# Changing a nanobody against a Campylobacter DUF4156 protein

Target, a DUF4156 domain protein from Campylobacter (possibly a single domain of it): MLLFSACSTTSIPLNPKAQGIAISDNIDKTCKLVGNVSGLDKNAGMSAVKSNSELKMNAYNDLRNKSVKFGTDVKLKIKDEKCDVIITGFFTSERKEIDCWQLDSTKVTLVSAYYVFADVYDCE

Starting nanobody, numbered sequentially along the chain: QVQLQESGGGLVQPGGSLRLSCAASGDISSFDLKGWYRQSPGKQRELVATIFSSGSTFHVYSVKGRFTISRENAKNAWYLQMNSLKPEDTGVYYCHAAKKGEDESWGQGTQVTVSS

Computed backbone of the complex, before any changes:
Amino acid sequence: MLLFSACSTTSIPLNPKAQGIAISDNIDKTCKLVGNVSGLDKNAGMSAVKSNSELKMNAYNDLRNKSVKFGTDVKLKIKDEKCDVIITGFFTSERKEIDCWQLDSTKVTLVSAYYVFADVYDCE
Amino acid sequence: QVQLQESGGGLVQPGGSLRLSCAASGDISSFDLKGWYRQSPGKQRELVATIFSSGSTFHVYSVKGRFTISRENAKNAWYLQMNSLKPEDTGVYYCHAAKKGEDESWGQGTQVTVSS
Repeated sequence: MLLFSACSTTSIPLNPKAQGIAISDNIDKTCKLVGNVSGLDKNAGMSAVKSNSELKMNAYNDLRNKSVKFGTDVKLKIKDEKCDVIITGFFTSERKEIDCWQLDSTKVTLVSAYYVFADVYDCE
Repeated sequence: QVQLQESGGGLVQPGGSLRLSCAASGDISSFDLKGWYRQSPGKQRELVATIFSSGSTFHVYSVKGRFTISRENAKNAWYLQMNSLKPEDTGVYYCHAAKKGEDESWGQGTQVTVSS
């Protein structure tokens, strides 16, 4: 349960029991939905800022770790990825929520949080 | 471990409105996600709307412009205002709360039925 470091707590390690939990775009029709799960990570402000890739990795690890209760080899289908961002204007900054895939095409000052929502499937 | 309880469901005509409430017991202040899912008969439970700790909101496309999520932090509560209701909005509505590193919290559900 401990984060990467007591100073600046920057990572969410993947639980060893979650190593078999895969994220897939394609779920076999024989698989059964067994739950809904979310994962997240946040920057705690403008100091010790995690990169977009670190936030994503941590949010995905949080998601997979929470999914272990459904089984150690369940499959996850991502339904939504939402990012809270700060966009600096001329004299102002604006907080807004965008789809995380828009980060490639949106000039943001900071990604303050990364949220991911998934459905959990048992593909026995 | 928090407990969530929905209220405000019922029978309503198409075009009508309902306001769902979720009340939390226990300390919900550290939860970053508060929201609503719904499940139609014979279908999978799906996300409807979320309010994030920042105050930002997300509504799925099928309800955007008709439903509005809101919260009252002092009351440990959040709400779903549902306007312009359609028969396809019929289902059991569950409130939901989540935070990093802990199991999701779910209410027991409240029935919403939209029919003439």

Every structure and outcome here comes from computer prediction, and none has been measured.

## Round 1: E102Y + E104D

Should E102Y + E104D be adopted, the target is predicted to be held more tightly. Both changes lie in CDR3. The shorter D104 gives up some packing against target V37 and S38, but keeps the hydrogen bonds to target S38 and the salt bridge to target K66. Position 102 bonds to that lysine through its backbone, before and after. The contacts do not explain the gain. This design becomes the parent, the best so far and the base for further changes.

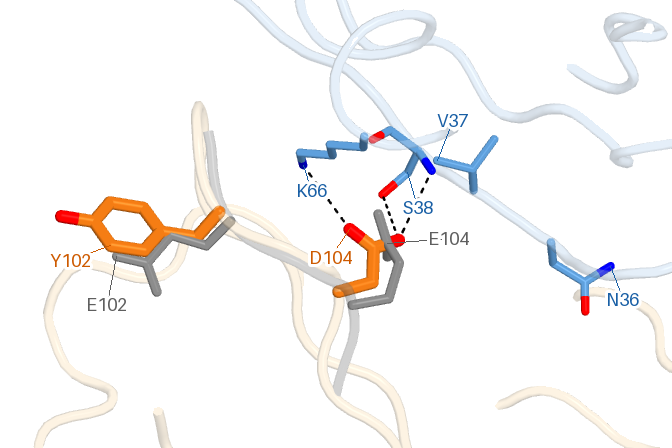
E104D and E102Y near target V37, S38 and K66, with old side chains in gray, new ones in orange and target residues in blue. These views use one predicted model apiece and draw its polar contacts as dashes; some don't hold up in repeat predictions, and the text doesn't count them.

## Round 2: K99R

With K99R, the binder is expected to bind about as tightly as the parent. This CDR3 residue hydrogen-bonds to target K66 through its backbone, which arginine does just as lysine did. The parent keeps K99.

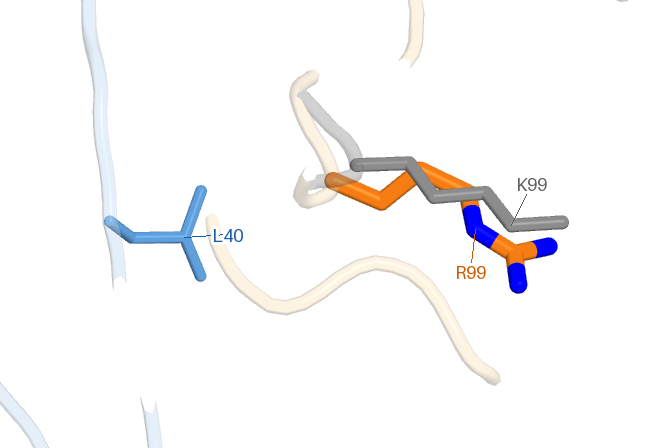
K99R beside target L40.

## Round 3: F52Y + A98N

Predicted affinity for F52Y + A98N falls far below the parent's. F52 in CDR2 rests against target K82, E97 and Y115, while A98 in CDR3 only grazes target S38 and K66. Both replacements add size and polarity. The variant has no reliable placement on the target, so its contacts cannot be read, and it is dropped.

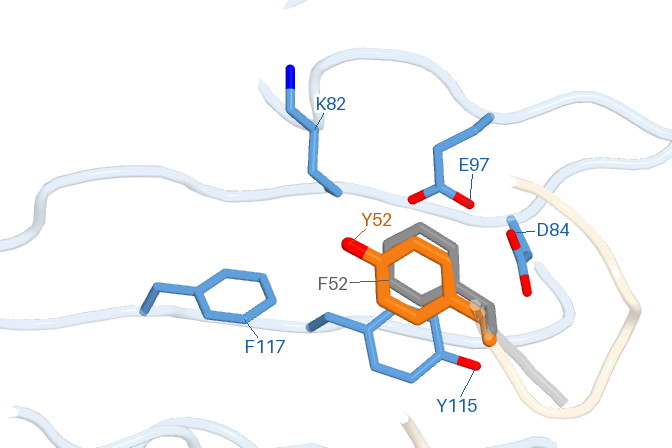
F52Y overlaid on the parent's pose, near target K82, E97 and Y115.

## Round 4: A98P

Adding A98P should make predicted binding much weaker. The light contact with target S38 and K66 gives way to an uncertain pose. Proline restricts the backbone and removes its amide hydrogen, so it may distort the base of CDR3. A98 stays, and evidently matters more than its slight contact suggests.

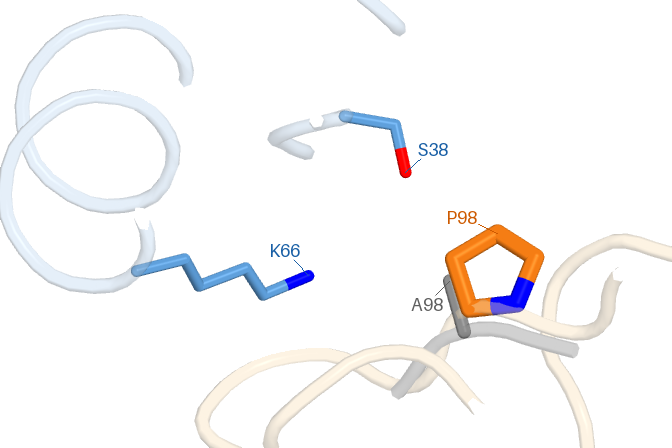
A98P near target S38 and K66.

## Round 5: A98S + D104N

Should A98S + D104N be adopted, the modelled hold on the target will be far weaker. No dependable complex emerges. Asparagine lacks the charge that pairs D104 with target K66, and serine adds a hydroxyl at 98. Either could be responsible, and neither is kept.

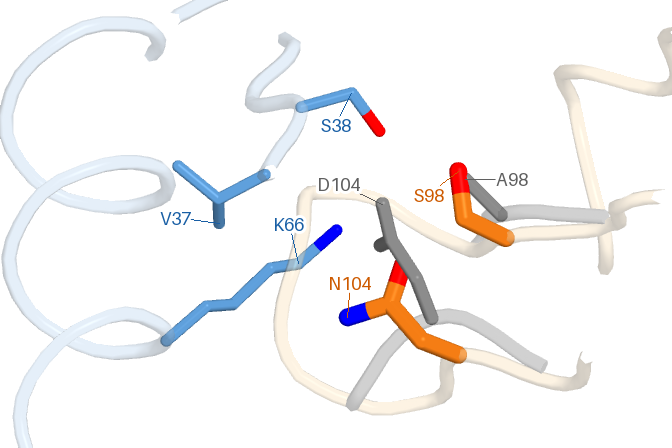
D104N and A98S overlaid on the parent's pose, near target V37, S38 and K66.

## Round 6: Y102R + D104T

With Y102R + D104T, the binder is expected to bind far less tightly. Its position on the target is again unresolved. Threonine cannot form D104's salt bridge, and arginine brings positive charge to a residue whose backbone meets target K66. Both plausibly make CDR3 a poorer partner for that lysine, and the parent stands.

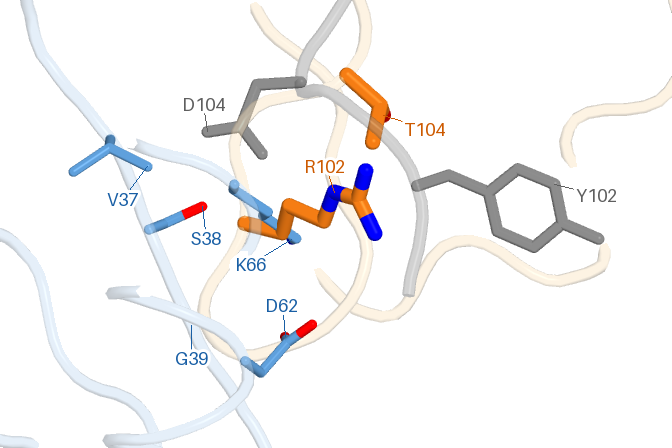
D104T and Y102R overlaid on the parent's pose, near target S38, D62 and K66.

## Round 7: D103A

Predicted affinity declines with D103A. D103 in CDR3 brushes target K66 and K69, whereas alanine brushes only K69. Binder S53 gains a hydrogen bond to target K42, but that does not make up the loss. An acid near these lysines probably helps even without close contact, so D103 stays.

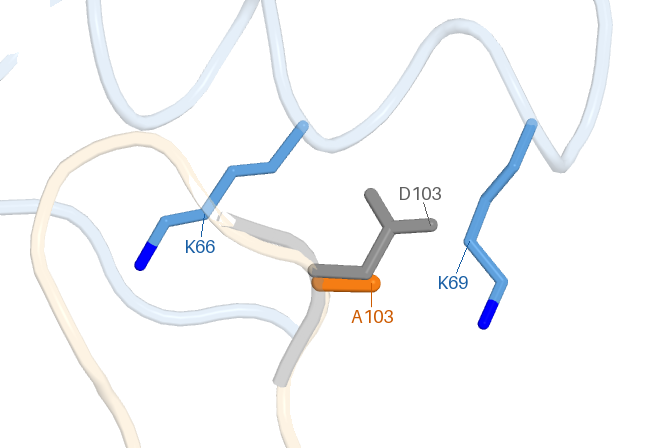
D103A near target K66 and K69.

## Round 8: T57K + K100W

Adding T57K + K100W should weaken predicted binding. Position 57 in CDR2 only skims target E97 with either side chain. K100 in CDR3 lies against target I12 and L40 and forms a salt bridge with target D41, though it also sits near the like charge of target K50. Tryptophan extends the packing to target T10, S11 and D62 and bonds to the backbone of target L40, but loses the bridge. Broader contact does not rescue this pair, which is discarded.

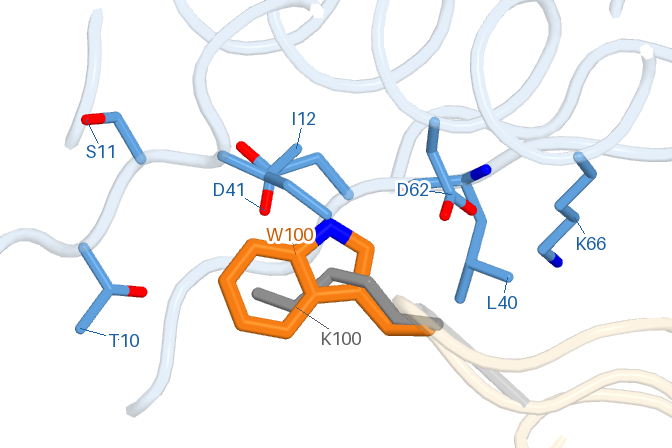
K100W among target T10, S11, I12, L40, D41 and D62.

## Round 9: S54Y + G101W

Should S54Y + G101W be adopted, the target is predicted to be held far more weakly. S54 in CDR2 hydrogen-bonds to target D84, and the backbone of G101 in CDR3 bonds to target D62. The variant finds no convincing pose, perhaps because these close approaches leave no room for aromatic rings. Both small residues stay.

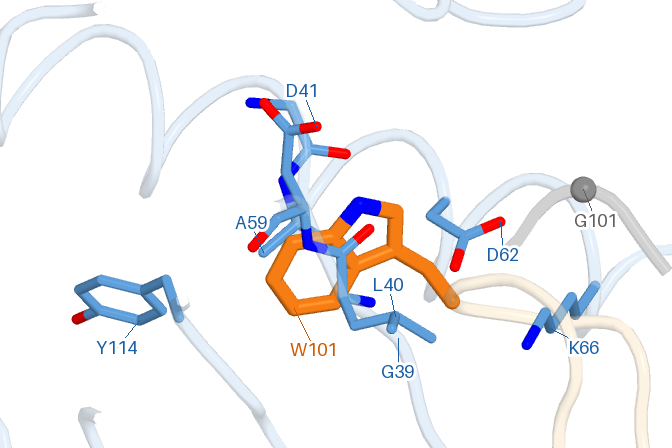
G101W overlaid on the parent's pose, near target L40, D41, D62 and K66.

## Round 10: A98D + K100S

With A98D + K100S, the binder is expected to bind much less tightly. D98 bonds to target S38 and pairs with target K66, but lies near the like charge of target D62. Binder D104 loses its bonds to S38 and K66 and turns to target K69, so the new acid appears to displace an existing one. S100 reaches target L40 and its backbone, but gives up target I12 and D41. The pair is rejected.

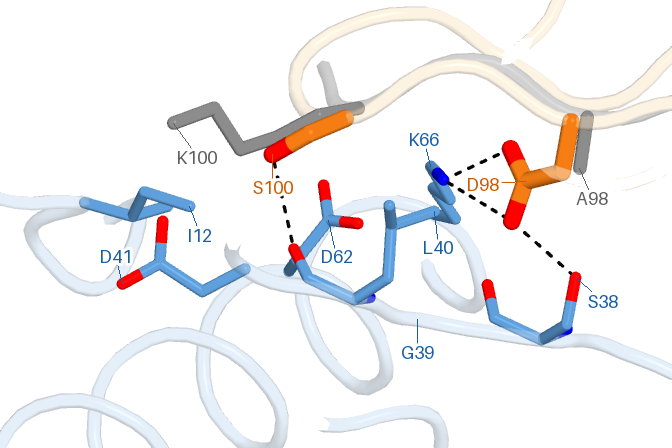
K100S and A98D near target S38, L40, D41, D62 and K66.

## Round 11: D32M + F52H

Predicted affinity drops steeply with D32M + F52H. D32 in CDR1 lies against target L40 and K42 and forms a salt bridge with the lysine, which methionine cannot do. Histidine offers a smaller, more polar ring than F52. With no trustworthy pose, these possible costs cannot be separated, and the parent is unchanged.

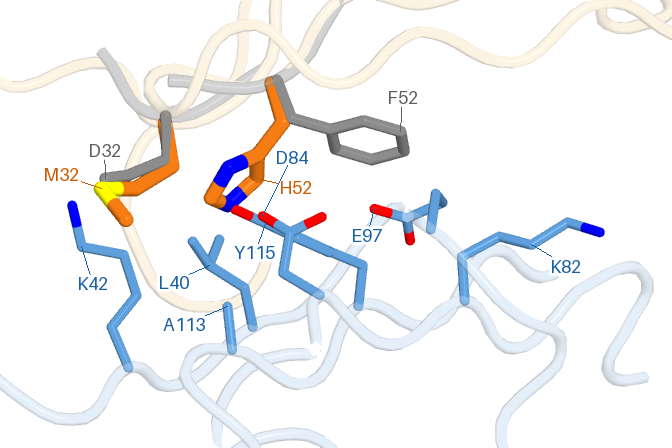
F52H and D32M overlaid on the parent's pose, near target L40, K42, K82, E97 and Y115.

## Round 12: K100Q

Adding K100Q should make predicted binding tighter. Glutamine keeps the packing against target I12 and L40, adds target D62, and hydrogen-bonds to both target D41 and the backbone of target L40. Binder D103 also gains a salt bridge to target K69. The likely advantage is that glutamine sheds the repulsion from target K50 while still engaging D41, which tryptophan and serine did not. This design is the new parent.

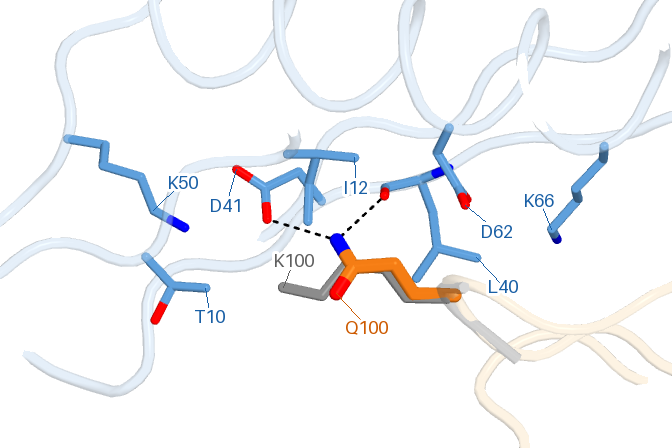
K100Q among target I12, L40, D41, K50 and D62.

## Round 13: F52I + D103S

Should F52I + D103S be adopted, the computed hold on the target will be far weaker. Isoleucine still meets target Y115 and picks up target D84, but loses target K82 and E97, and neighboring CDR2 contacts shift. S103 cannot keep the salt bridge to target K69, and binder Y102 loses its backbone bond to target K66. Both loops are disturbed, and neither change is kept.

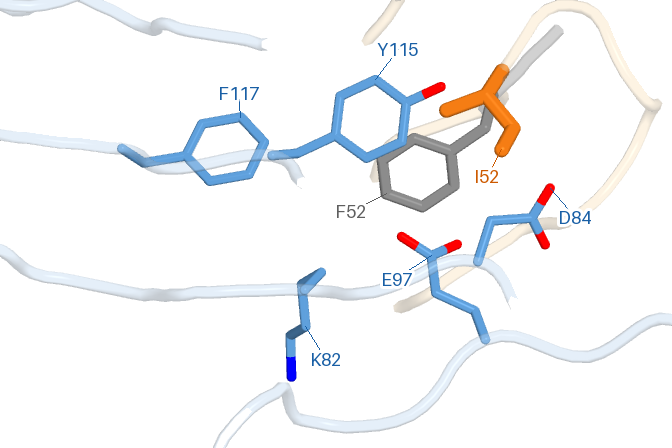
F52I near target K82, D84, E97 and Y115.

## Round 14: S53T + Y102F

With S53T + Y102F, the binder is expected to bind less tightly. S53 in CDR2 lightly touches target K42 and Y115, whereas threonine makes no lasting contact. F102 keeps the backbone bond to target K66. These small differences do not clearly explain the decline, and the parent stands.

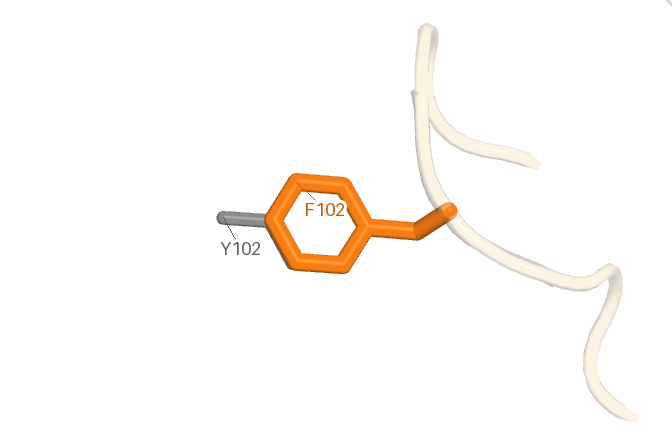
Y102F, with no target residue close enough to be drawn.

## Round 15: F52W + K99W

Predicted affinity for F52W + K99W is far below the parent's. The variant cannot be placed with confidence. Tryptophan may be too large for F52's site against target K82, E97 and Y115, or may upset the backbone bond from 99 to target K66. The pair is dropped.

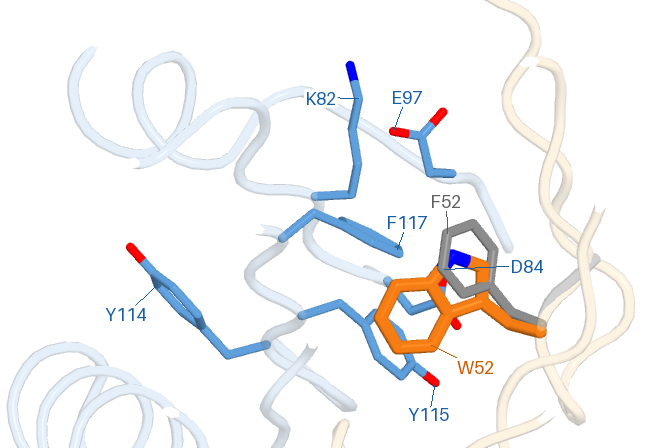
F52W overlaid on the parent's pose, near target K82, E97, Y115 and F117.

## Round 16: F52Y + Q100P

Adding F52Y + Q100P should make predicted binding much weaker. Y52 keeps target E97 and Y115 but loses target K82, and binder F58 loses target D80. P100 retains only its packing against target L40, without glutamine's hydrogen bonds. This is discarded too, although tyrosine at 52 cannot be judged apart from its partner changes.

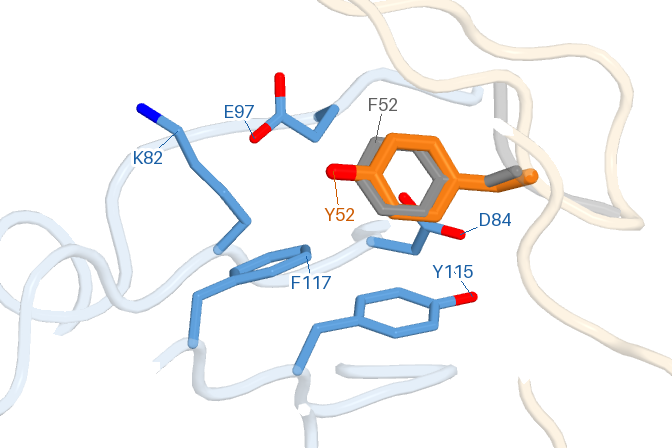
F52Y near target K82, E97 and Y115.

## Round 17: D32E + D104G

Should D32E + D104G be adopted, the target is predicted to be held more weakly. E32 still lies against target L40 and K42 but loses the salt bridge, suggesting that length matters as well as charge. G104 gives up the bonds to target S38 and K66. Binder D103 now leans on that lysine, while Y102 loses its bond to it and Q100 leaves target D62. Both aspartates stay.

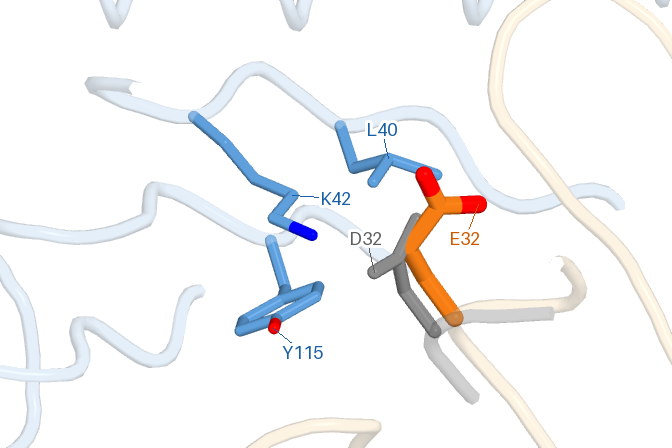
D32E near target L40, K42 and Y115.

## Round 18: K34M + S56L

With K34M + S56L, the binder is expected to bind more tightly. Position 34 in CDR1 has no lasting target contact before or after. In CDR2, S56 only grazes the target, whereas L56 settles against target D84, R95, K96 and E97, probably using the nonpolar stems of those charged residues. Binder S53 gains a hydrogen bond to target K42. In exchange, backbone bonds from binder R45 to target N36 and from binder K99 to target K66 disappear, as does Q100's contact with target D62. Leucine is the more visible explanation, but an indirect effect of M34 is possible. Both changes are kept.

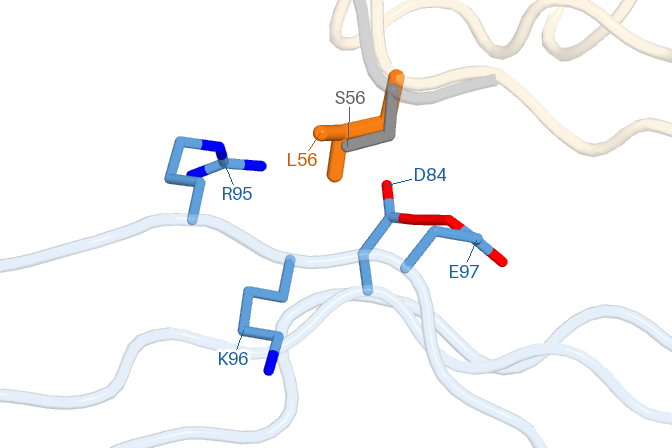
S56L against target D84, R95, K96 and E97.

## What this target wants from a binder

The best design carries K34M + S56L + K100Q + E102Y + E104D. It is predicted to bind far more tightly than the starting nanobody, with a confidently modelled interface.

Final nanobody: QVQLQESGGGLVQPGGSLRLSCAASGDISSFDLMGWYRQSPGKQRELVATIFSSGLTFHVYSVKGRFTISRENAKNAWYLQMNSLKPEDTGVYYCHAAKQGYDDSWGQGTQVTVSS

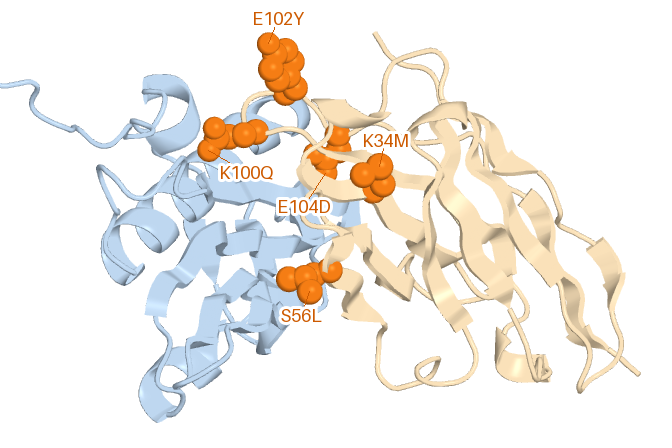
The whole final complex, with the target in pale blue, the binder in pale orange and the side chains that differ from the start as orange spheres.

In CDR3, the predictions favor acids facing the target's helical lysines: D103 for target K69, and D104 for target K66 and the strand residue S38. Position 100 does best with glutamine, neutral and long enough to lie against target I12 and L40 while bonding to target D41. G101 and Y102 bond through their backbones to target D62 and K66, and 99 accepts lysine or arginine.

Along the target's strands, the favored design pairs D32 with target K42, and small polar S53 and S54 with target K42 and D84. Hydrophobic side chains supply the packing: F52 against target K82, E97, Y115 and F117, L56 against target R95 to E97, F58 against target D80 and K82, and L33 against target Y115 and F117. The unchanged framework contributes too, with Y37, R45 and W106 meeting target N36.

The predictions argue against proline at 98 and against removing the acid at 103. Every variant that replaces A98 or F52, loses the acid at 104, alters D32, or puts large rings at 54 and 101 also fares worse. Apart from A98P, those changes come in pairs, so they are cautions rather than separately established rules.